A histidine sits on one helix of the target, an HPt domain-containing protein from Planctomycetaceae; in HPt domains, such a residue typically relays a phosphoryl group. The binder is a nanobody (VHH).

Target sequence: MISTQNLEPVRSEYADDEDFAELLEMFAEEIPDRRQRLEAAFADQNIEEVKTLAHQLKGAGGGYGYPDLTVVAARLESACKELDSAAMQTHYEALHAYLARITH

Starting design: QVQLQESGGGLVQPGGSLRLSCAASGDISKFLEGGWYRQSPGKQRELVATIYPRGVTDHVYSVKGRFTISRENAKNAWYLQMNSLKPEDTGVYYCHAGLSRGPDSWGQGTQVTVSS

Computed backbone of the complex, before any changes:
Amino acid sequence: MISTQNLEPVRSEYADDEDFAELLEMFAEEIPDRRQRLEAAFADQNIEEVKTLAHQLKGAGGGYGYPDLTVVAARLESACKELDSAAMQTHYEALHAYLARITH
Amino acid sequence: QVQLQESGGGLVQPGGSLRLSCAASGDISKFLEGGWYRQSPGKQRELVATIYPRGVTDHVYSVKGRFTISRENAKNAWYLQMNSLKPEDTGVYYCHAGLSRGPDSWGQGTQVTVSS
């Protein structure tokens, strides 16, 4: 289990790259919308949409320098592939909480 | 607003190759990521591949090892190299742009048909 009870903002591995600063800000600004889409899909029991959103966040973790985002998102994606309802609930909660820590 | 234009679709034999191109124009200041989706007959549109900043790519399992998304460094264009094509790859391919604010942007689609 990844501990996601840390309330501190997560800093990107690329945070000190001035050429990347604007892209990181834009990504962080989009996170509330992605978090809301994930929440809506999960509430609707739309497993395919949850899986797609998790897959995209898994990739975005690498692209924007958030390796723990990739880890948490991959766990949710795998739970969706396996149709493991208990794991989906656990990893959804972890991903949903983690996304709140990506701020600008 | 961002406008996207696909090109490169067509008819190809099984085992063949195609290269799709997507050109982005308009207000690209909010551009986060480029991607490709496809819609096969009778199915919903599905993600194929995404390219992120710093050249990080991601592909769905069914195309991994056969398709490669890439980006031209000096242009707002990205590509999907499709090798070892199979009949199940037939469909309309849409380029996609993820934007920071506002709705995502989509191309009009280009037909790919894999048939002998």

That histidine, target His55, lies beside a glycine-rich stretch, with hydrophobic and acidic residues nearby. Numbering is sequential along each chain and follows no antibody scheme. All structures and binding outcomes here are computed, not measured. The parent sequence is the best design so far, initially the starting design.

## Variant 1: Y52I

Of the parent sequence and the Y52I variant, the better predicted binder is the parent. Binder Tyr52, in CDR2, lies over target Gly59, Ala60 and Gly63 and hydrogen-bonds to the backbone of Gln56. The variant cannot be placed reliably; branched isoleucine probably covers this flat patch less well.

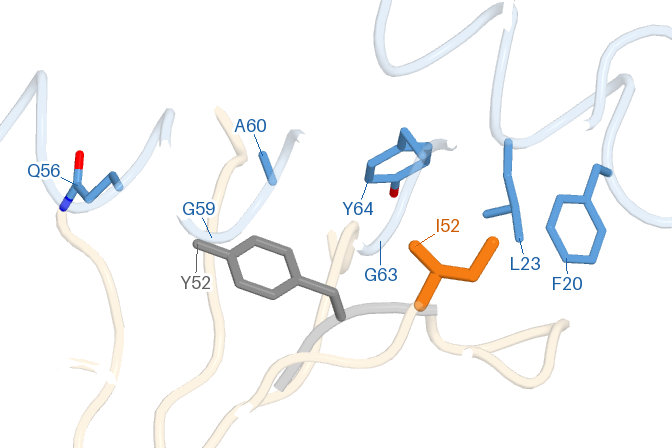
Y52I near target Gln56, Gly59, Ala60 and Gly63, with the old side chain gray, the new one orange and target residues blue. Only one of the repeated predictions is pictured each time, with dashes for its possible hydrogen bonds; some don't hold up in repeat predictions, and the text doesn't count them.

## Variant 2: K30W

With K30W in place, predicted binding is weaker than for the parent sequence. Binder Lys30, in CDR1, only grazes target Met26, and the variant's placement is uncertain. So slight a contact does not explain the loss, though tryptophan's bulk or the missing charge may matter.

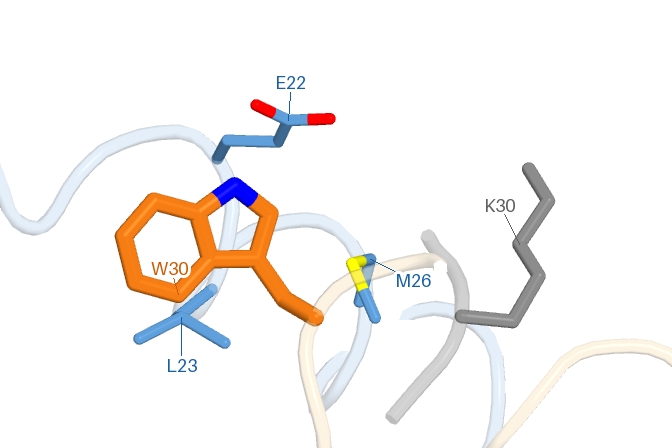
K30W overlaid on the parent's pose, with target Glu22, Leu23 and Met26.

## Variant 3: Y52H

Swapped into the parent sequence, Y52H severely impairs predicted binding. No dependable binding mode emerges. Histidine keeps a ring, but a smaller, more polar one that presumably suits target Gly59, Ala60 and Gly63 poorly.

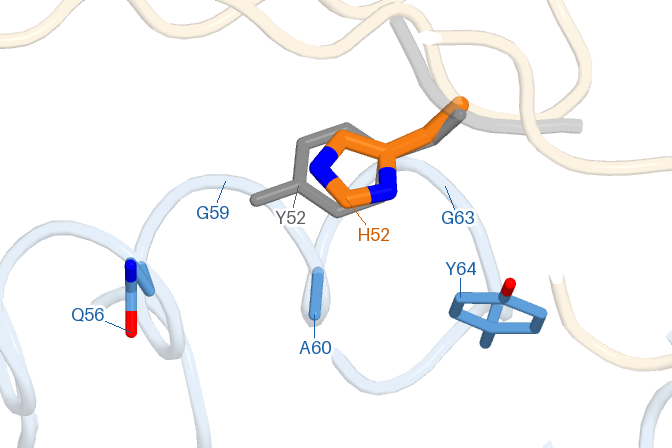
Y52H with target Gln56, Gly59, Ala60, Gly63 and Tyr64.

## Variant 4: F31L/Y52T/R54W/D104Q

With the parent sequence as the baseline, F31L/Y52T/R54W/D104Q greatly lowers predicted affinity. The variant, whose position stays unresolved, gives up both the Tyr52 ring and CDR2's Arg54, which rests against target Tyr14 and Phe20 and forms a salt bridge with Asp17. Binder Phe31 and Asp104 make only marginal contacts. No single substitution can be blamed.

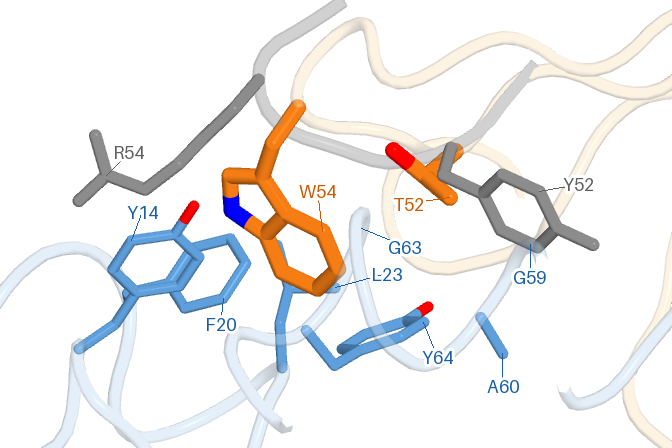
R54W and Y52T overlaid on the parent's pose, with target Tyr14, Phe20, Gly59 and Ala60.

## Variant 5: V56M

Between the parent sequence and V56M, the prediction favors the parent. Binder Val56, in CDR2, sits against target Gly62 and Gly63, whereas the variant has no well-defined placement. Compact valine may fit this close approach better than long, flexible methionine.

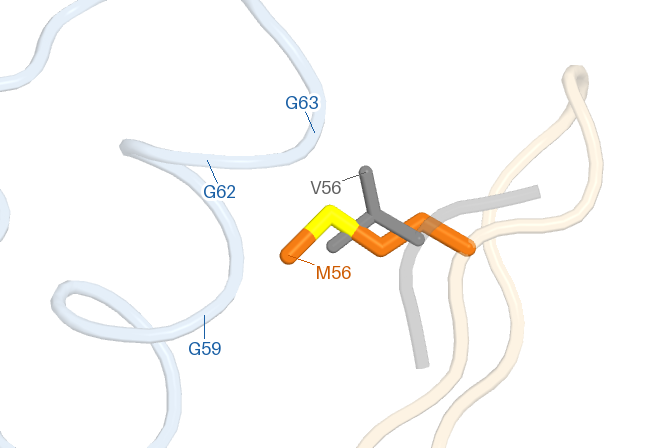
V56M with target Gly59, Gly62 and Gly63.

## Variant 6: L32E/Y52L/R54S/V56Y

With L32E/Y52L/R54S/V56Y in place, modelled binding is far weaker than for the parent sequence. Binder Leu32, in CDR1, nestles against target Met26, Phe27 and Glu30, where a glutamate would meet greasy surface and like charge. Three interface residues of CDR2 also change, so the causes cannot be separated, and no trustworthy pose results.

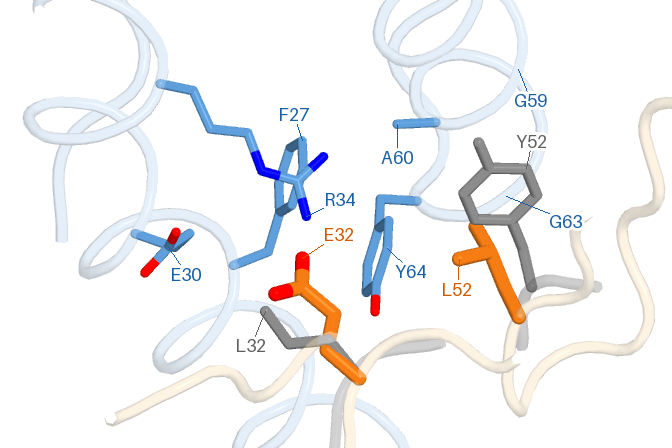
Y52L and L32E overlaid on the parent's pose, with target Phe27, Glu30, Gly59 and Ala60.

## Variant 7: Y52D

Introduced into the parent sequence, Y52D sharply impairs predicted binding. The variant does not dock convincingly. Aspartate likely fails to cover target Gly59, Ala60 and Gly63, and burying its charge there would be costly.

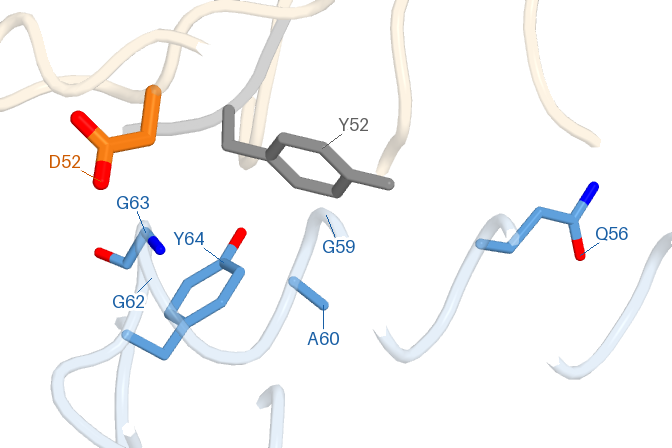
Y52D with target Gln56, Gly59, Ala60 and Gly63.

## Variant 8: L99N

Relative to the parent sequence, L99N raises predicted affinity. In CDR3, Leu99 brushes target Glu30, and Asn99 merely brushes Met26. The gains appear next door: binder Ser100 now leans on target Glu30, and binder Arg101 forms salt bridges with target Glu22 and Glu25. The effect may be indirect, through loop shape. L99N is carried forward.

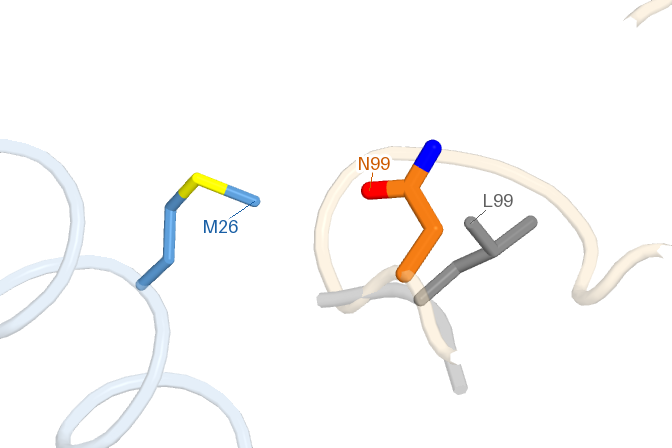
L99N with target Met26.

## Variant 9: L32Y

Of the parent sequence and the L32Y variant, the parent is by far the better predicted binder. Binder Leu32 fits among target Met26, Phe27, Glu30 and Tyr64, its backbone hydrogen-bonding to Tyr64. Tyrosine yields no credible pose and is probably too large for this niche.

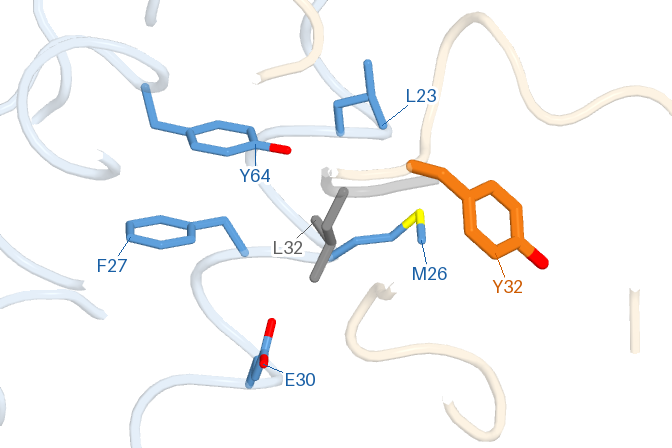
L32Y overlaid on the parent's pose, with target Met26, Phe27, Glu30 and Tyr64.

## Variant 10: R101I

With R101I in place, predicted binding is much weaker than for the parent sequence. Binder Arg101 lies along target Met26 and pairs with Glu22, Glu25 and Glu29. Isoleucine cannot form these salt bridges, which plausibly explains the drop and the variant's uncertain placement.

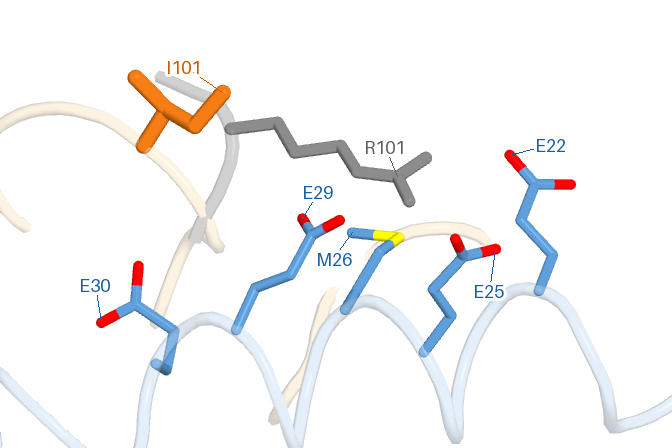
R101I with target Glu22, Glu25, Met26 and Glu29.

## Variant 11: Y52F

Swapped into the parent sequence, Y52F boosts predicted binding. Binder Tyr52 hydrogen-bonds to the backbone of target Gln56 and Ala60. Phe52 gives up these bonds but still covers target Gly59, Ala60 and Gly63, and adds Tyr64. Given the Ile, His and Asp results, the patch seems to want a broad, nonpolar ring, with the hydroxyl dispensable. Y52F is carried forward.

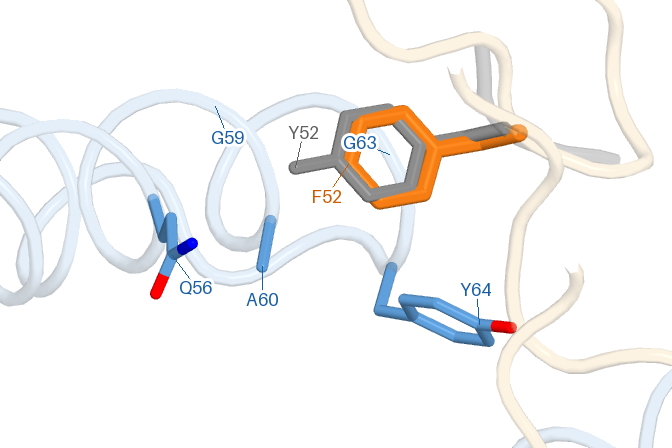
Y52F with target Gln56, Gly59, Ala60, Gly63 and Tyr64.

## Variant 12: S29T

Against the parent sequence, S29T keeps predicted affinity near baseline. Serine and threonine at this CDR1 position both only skim target Leu23, so the added methyl has little to engage. The parent stays.

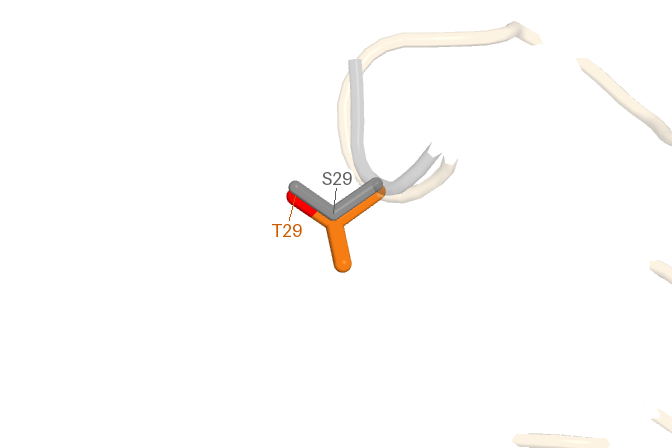
S29T, with no target residue close enough to draw.

## Variant 13: S29T/D58N/S100G/P103R

Of the parent sequence and S29T/D58N/S100G/P103R, the better predicted binder is the variant. In CDR2, Asn58 keeps the aspartate's contacts with target His55 and Gly59 and adds a hydrogen bond to the His55 backbone, which an amide can donate. Binder Thr29 remains peripheral, and position 103 has no lasting contact before or after.

In CDR3, Gly100 loses serine's hydrogen bond to the target Met26 backbone and most contact with Glu30, while the backbones of binder Arg101 and Gly102 now bond to that glutamate. Binder Thr50 replaces Tyr37 as the partner of target Gln56, and binder Phe52 loses contact with target Gly63 and Tyr64. No one substitution can be credited, and all four are carried forward.

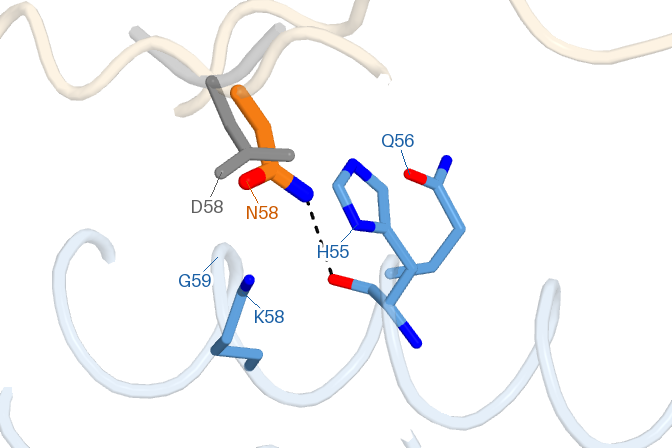
D58N with target His55, Gln56, Lys58 and Gly59.

## Variant 14: D104E

With D104E in place, predicted binding is about the same as for the parent sequence. In CDR3, Asp104 has no persistent contact, while the longer Glu104 reaches a salt bridge with target Arg37. Such a peripheral pair may barely repay its desolvation. The parent stays.

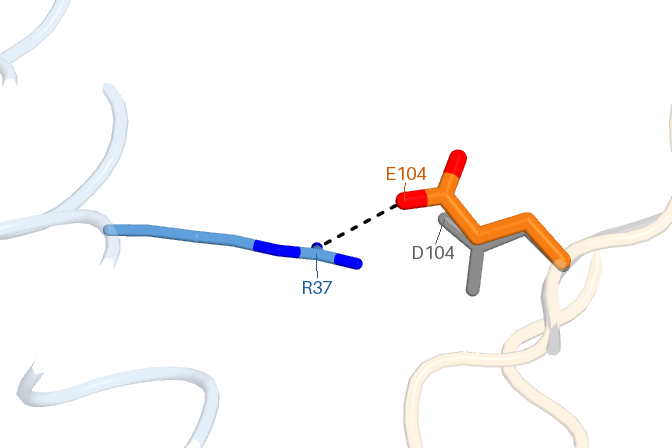
D104E with target Arg37.

## Variant 15: N99L

Put back into the parent sequence, leucine (N99L) leaves predicted binding essentially unaltered. Either residue just grazes target Met26. Binder Phe52 regains target Gly63 and Tyr64, while binder Thr50 loses its bond to target Gln56. Asparagine's earlier advantage apparently depends on the surrounding sequence. The parent keeps Asn99.

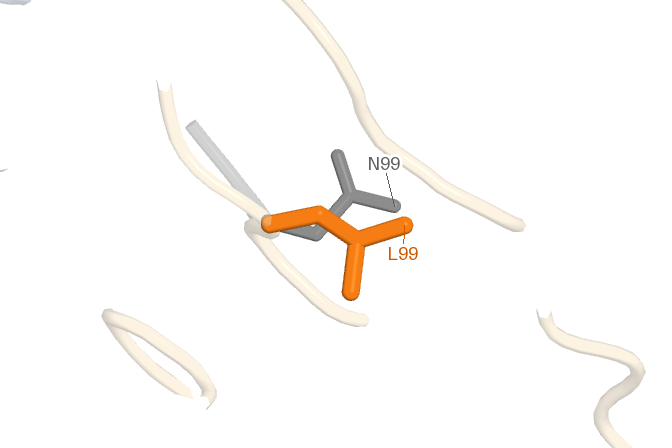
N99L, with no target residue close enough to draw.

## Variant 16: G34Q

With the parent sequence as the baseline, G34Q raises predicted affinity. Neither residue at this CDR1 position touches the target consistently, so the contacts do not explain the gain. Replacing flexible glycine might steady the nanobody near Leu32 and Glu33. G34Q is carried forward.

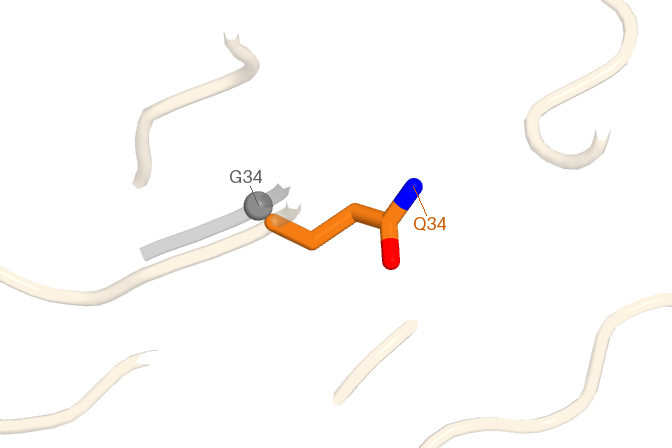
G34Q, with no target residue close enough to draw.

## Variant 17: G102N

Of the parent sequence and the G102N variant, neither is predicted to bind better. The backbone of binder Gly102 hydrogen-bonds to target Glu30, whereas Asn102 makes no lasting contact. Binder Asn58 gains a hydrogen bond to target His55, perhaps compensating. The parent stays.

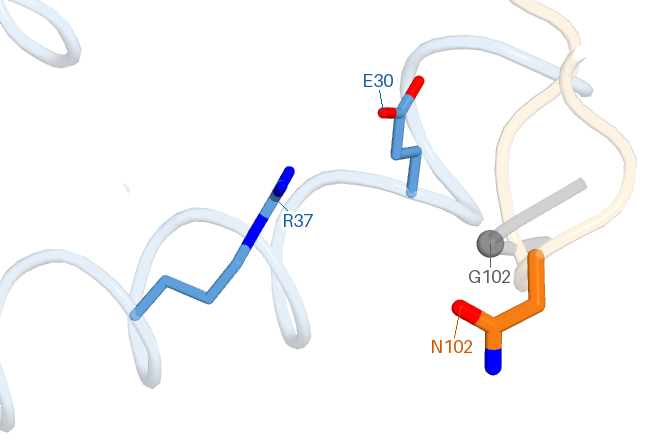
G102N with target Glu30 and Arg37.

## The resulting design

The best design overall carries S29T/G34Q/Y52F/D58N/L99N/S100G/P103R. It is predicted to bind far better than the starting design, with a confidently modelled interface.

Final design: QVQLQESGGGLVQPGGSLRLSCAASGDITKFLEQGWYRQSPGKQRELVATIFPRGVTNHVYSVKGRFTISRENAKNAWYLQMNSLKPEDTGVYYCHAGNGRGRDSWGQGTQVTVSS

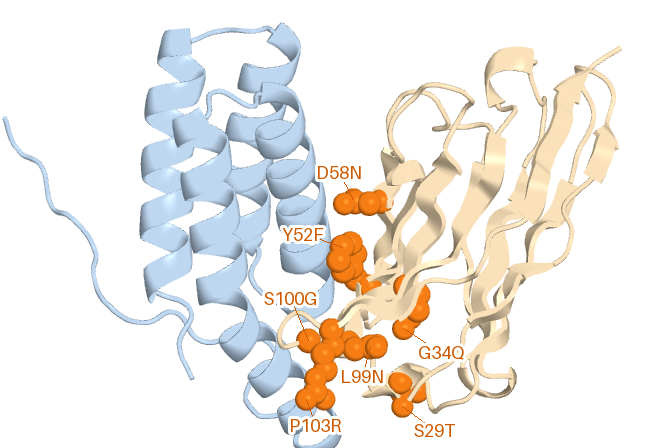
The whole final complex, target pale blue and binder pale orange, with side chains that differ from the start as orange spheres.

The predictions favor a nonpolar center: phenylalanine at binder position 52 over target Gly59 and Ala60, leucine at 32 against target Met26 and Phe27, and compact valine at 56 against target Gly62 and Gly63. Binder Pro53, never varied, adds contact with target Phe20, Leu23 and Tyr64.

Around this center, the favored design matches charges. Binder Arg101 pairs with target Glu29, and binder Lys30 with target Glu22. Binder Arg54 and Glu33 meet target Asp17 and Arg34, though neither is tested alone. Binder Asn58 and Thr50 hydrogen-bond to target His55 and Gln56, and the CDR3 backbone to target Glu30. Glutamine is preferred to glycine at binder position 34, despite lacking steady contact.

The predictions argue against small, branched or charged residues at binder position 52, bulky aromatics at 30 and 32, methionine at 56, and trading Arg101 for a hydrophobic residue. An extra salt bridge at the rim brings no predicted benefit.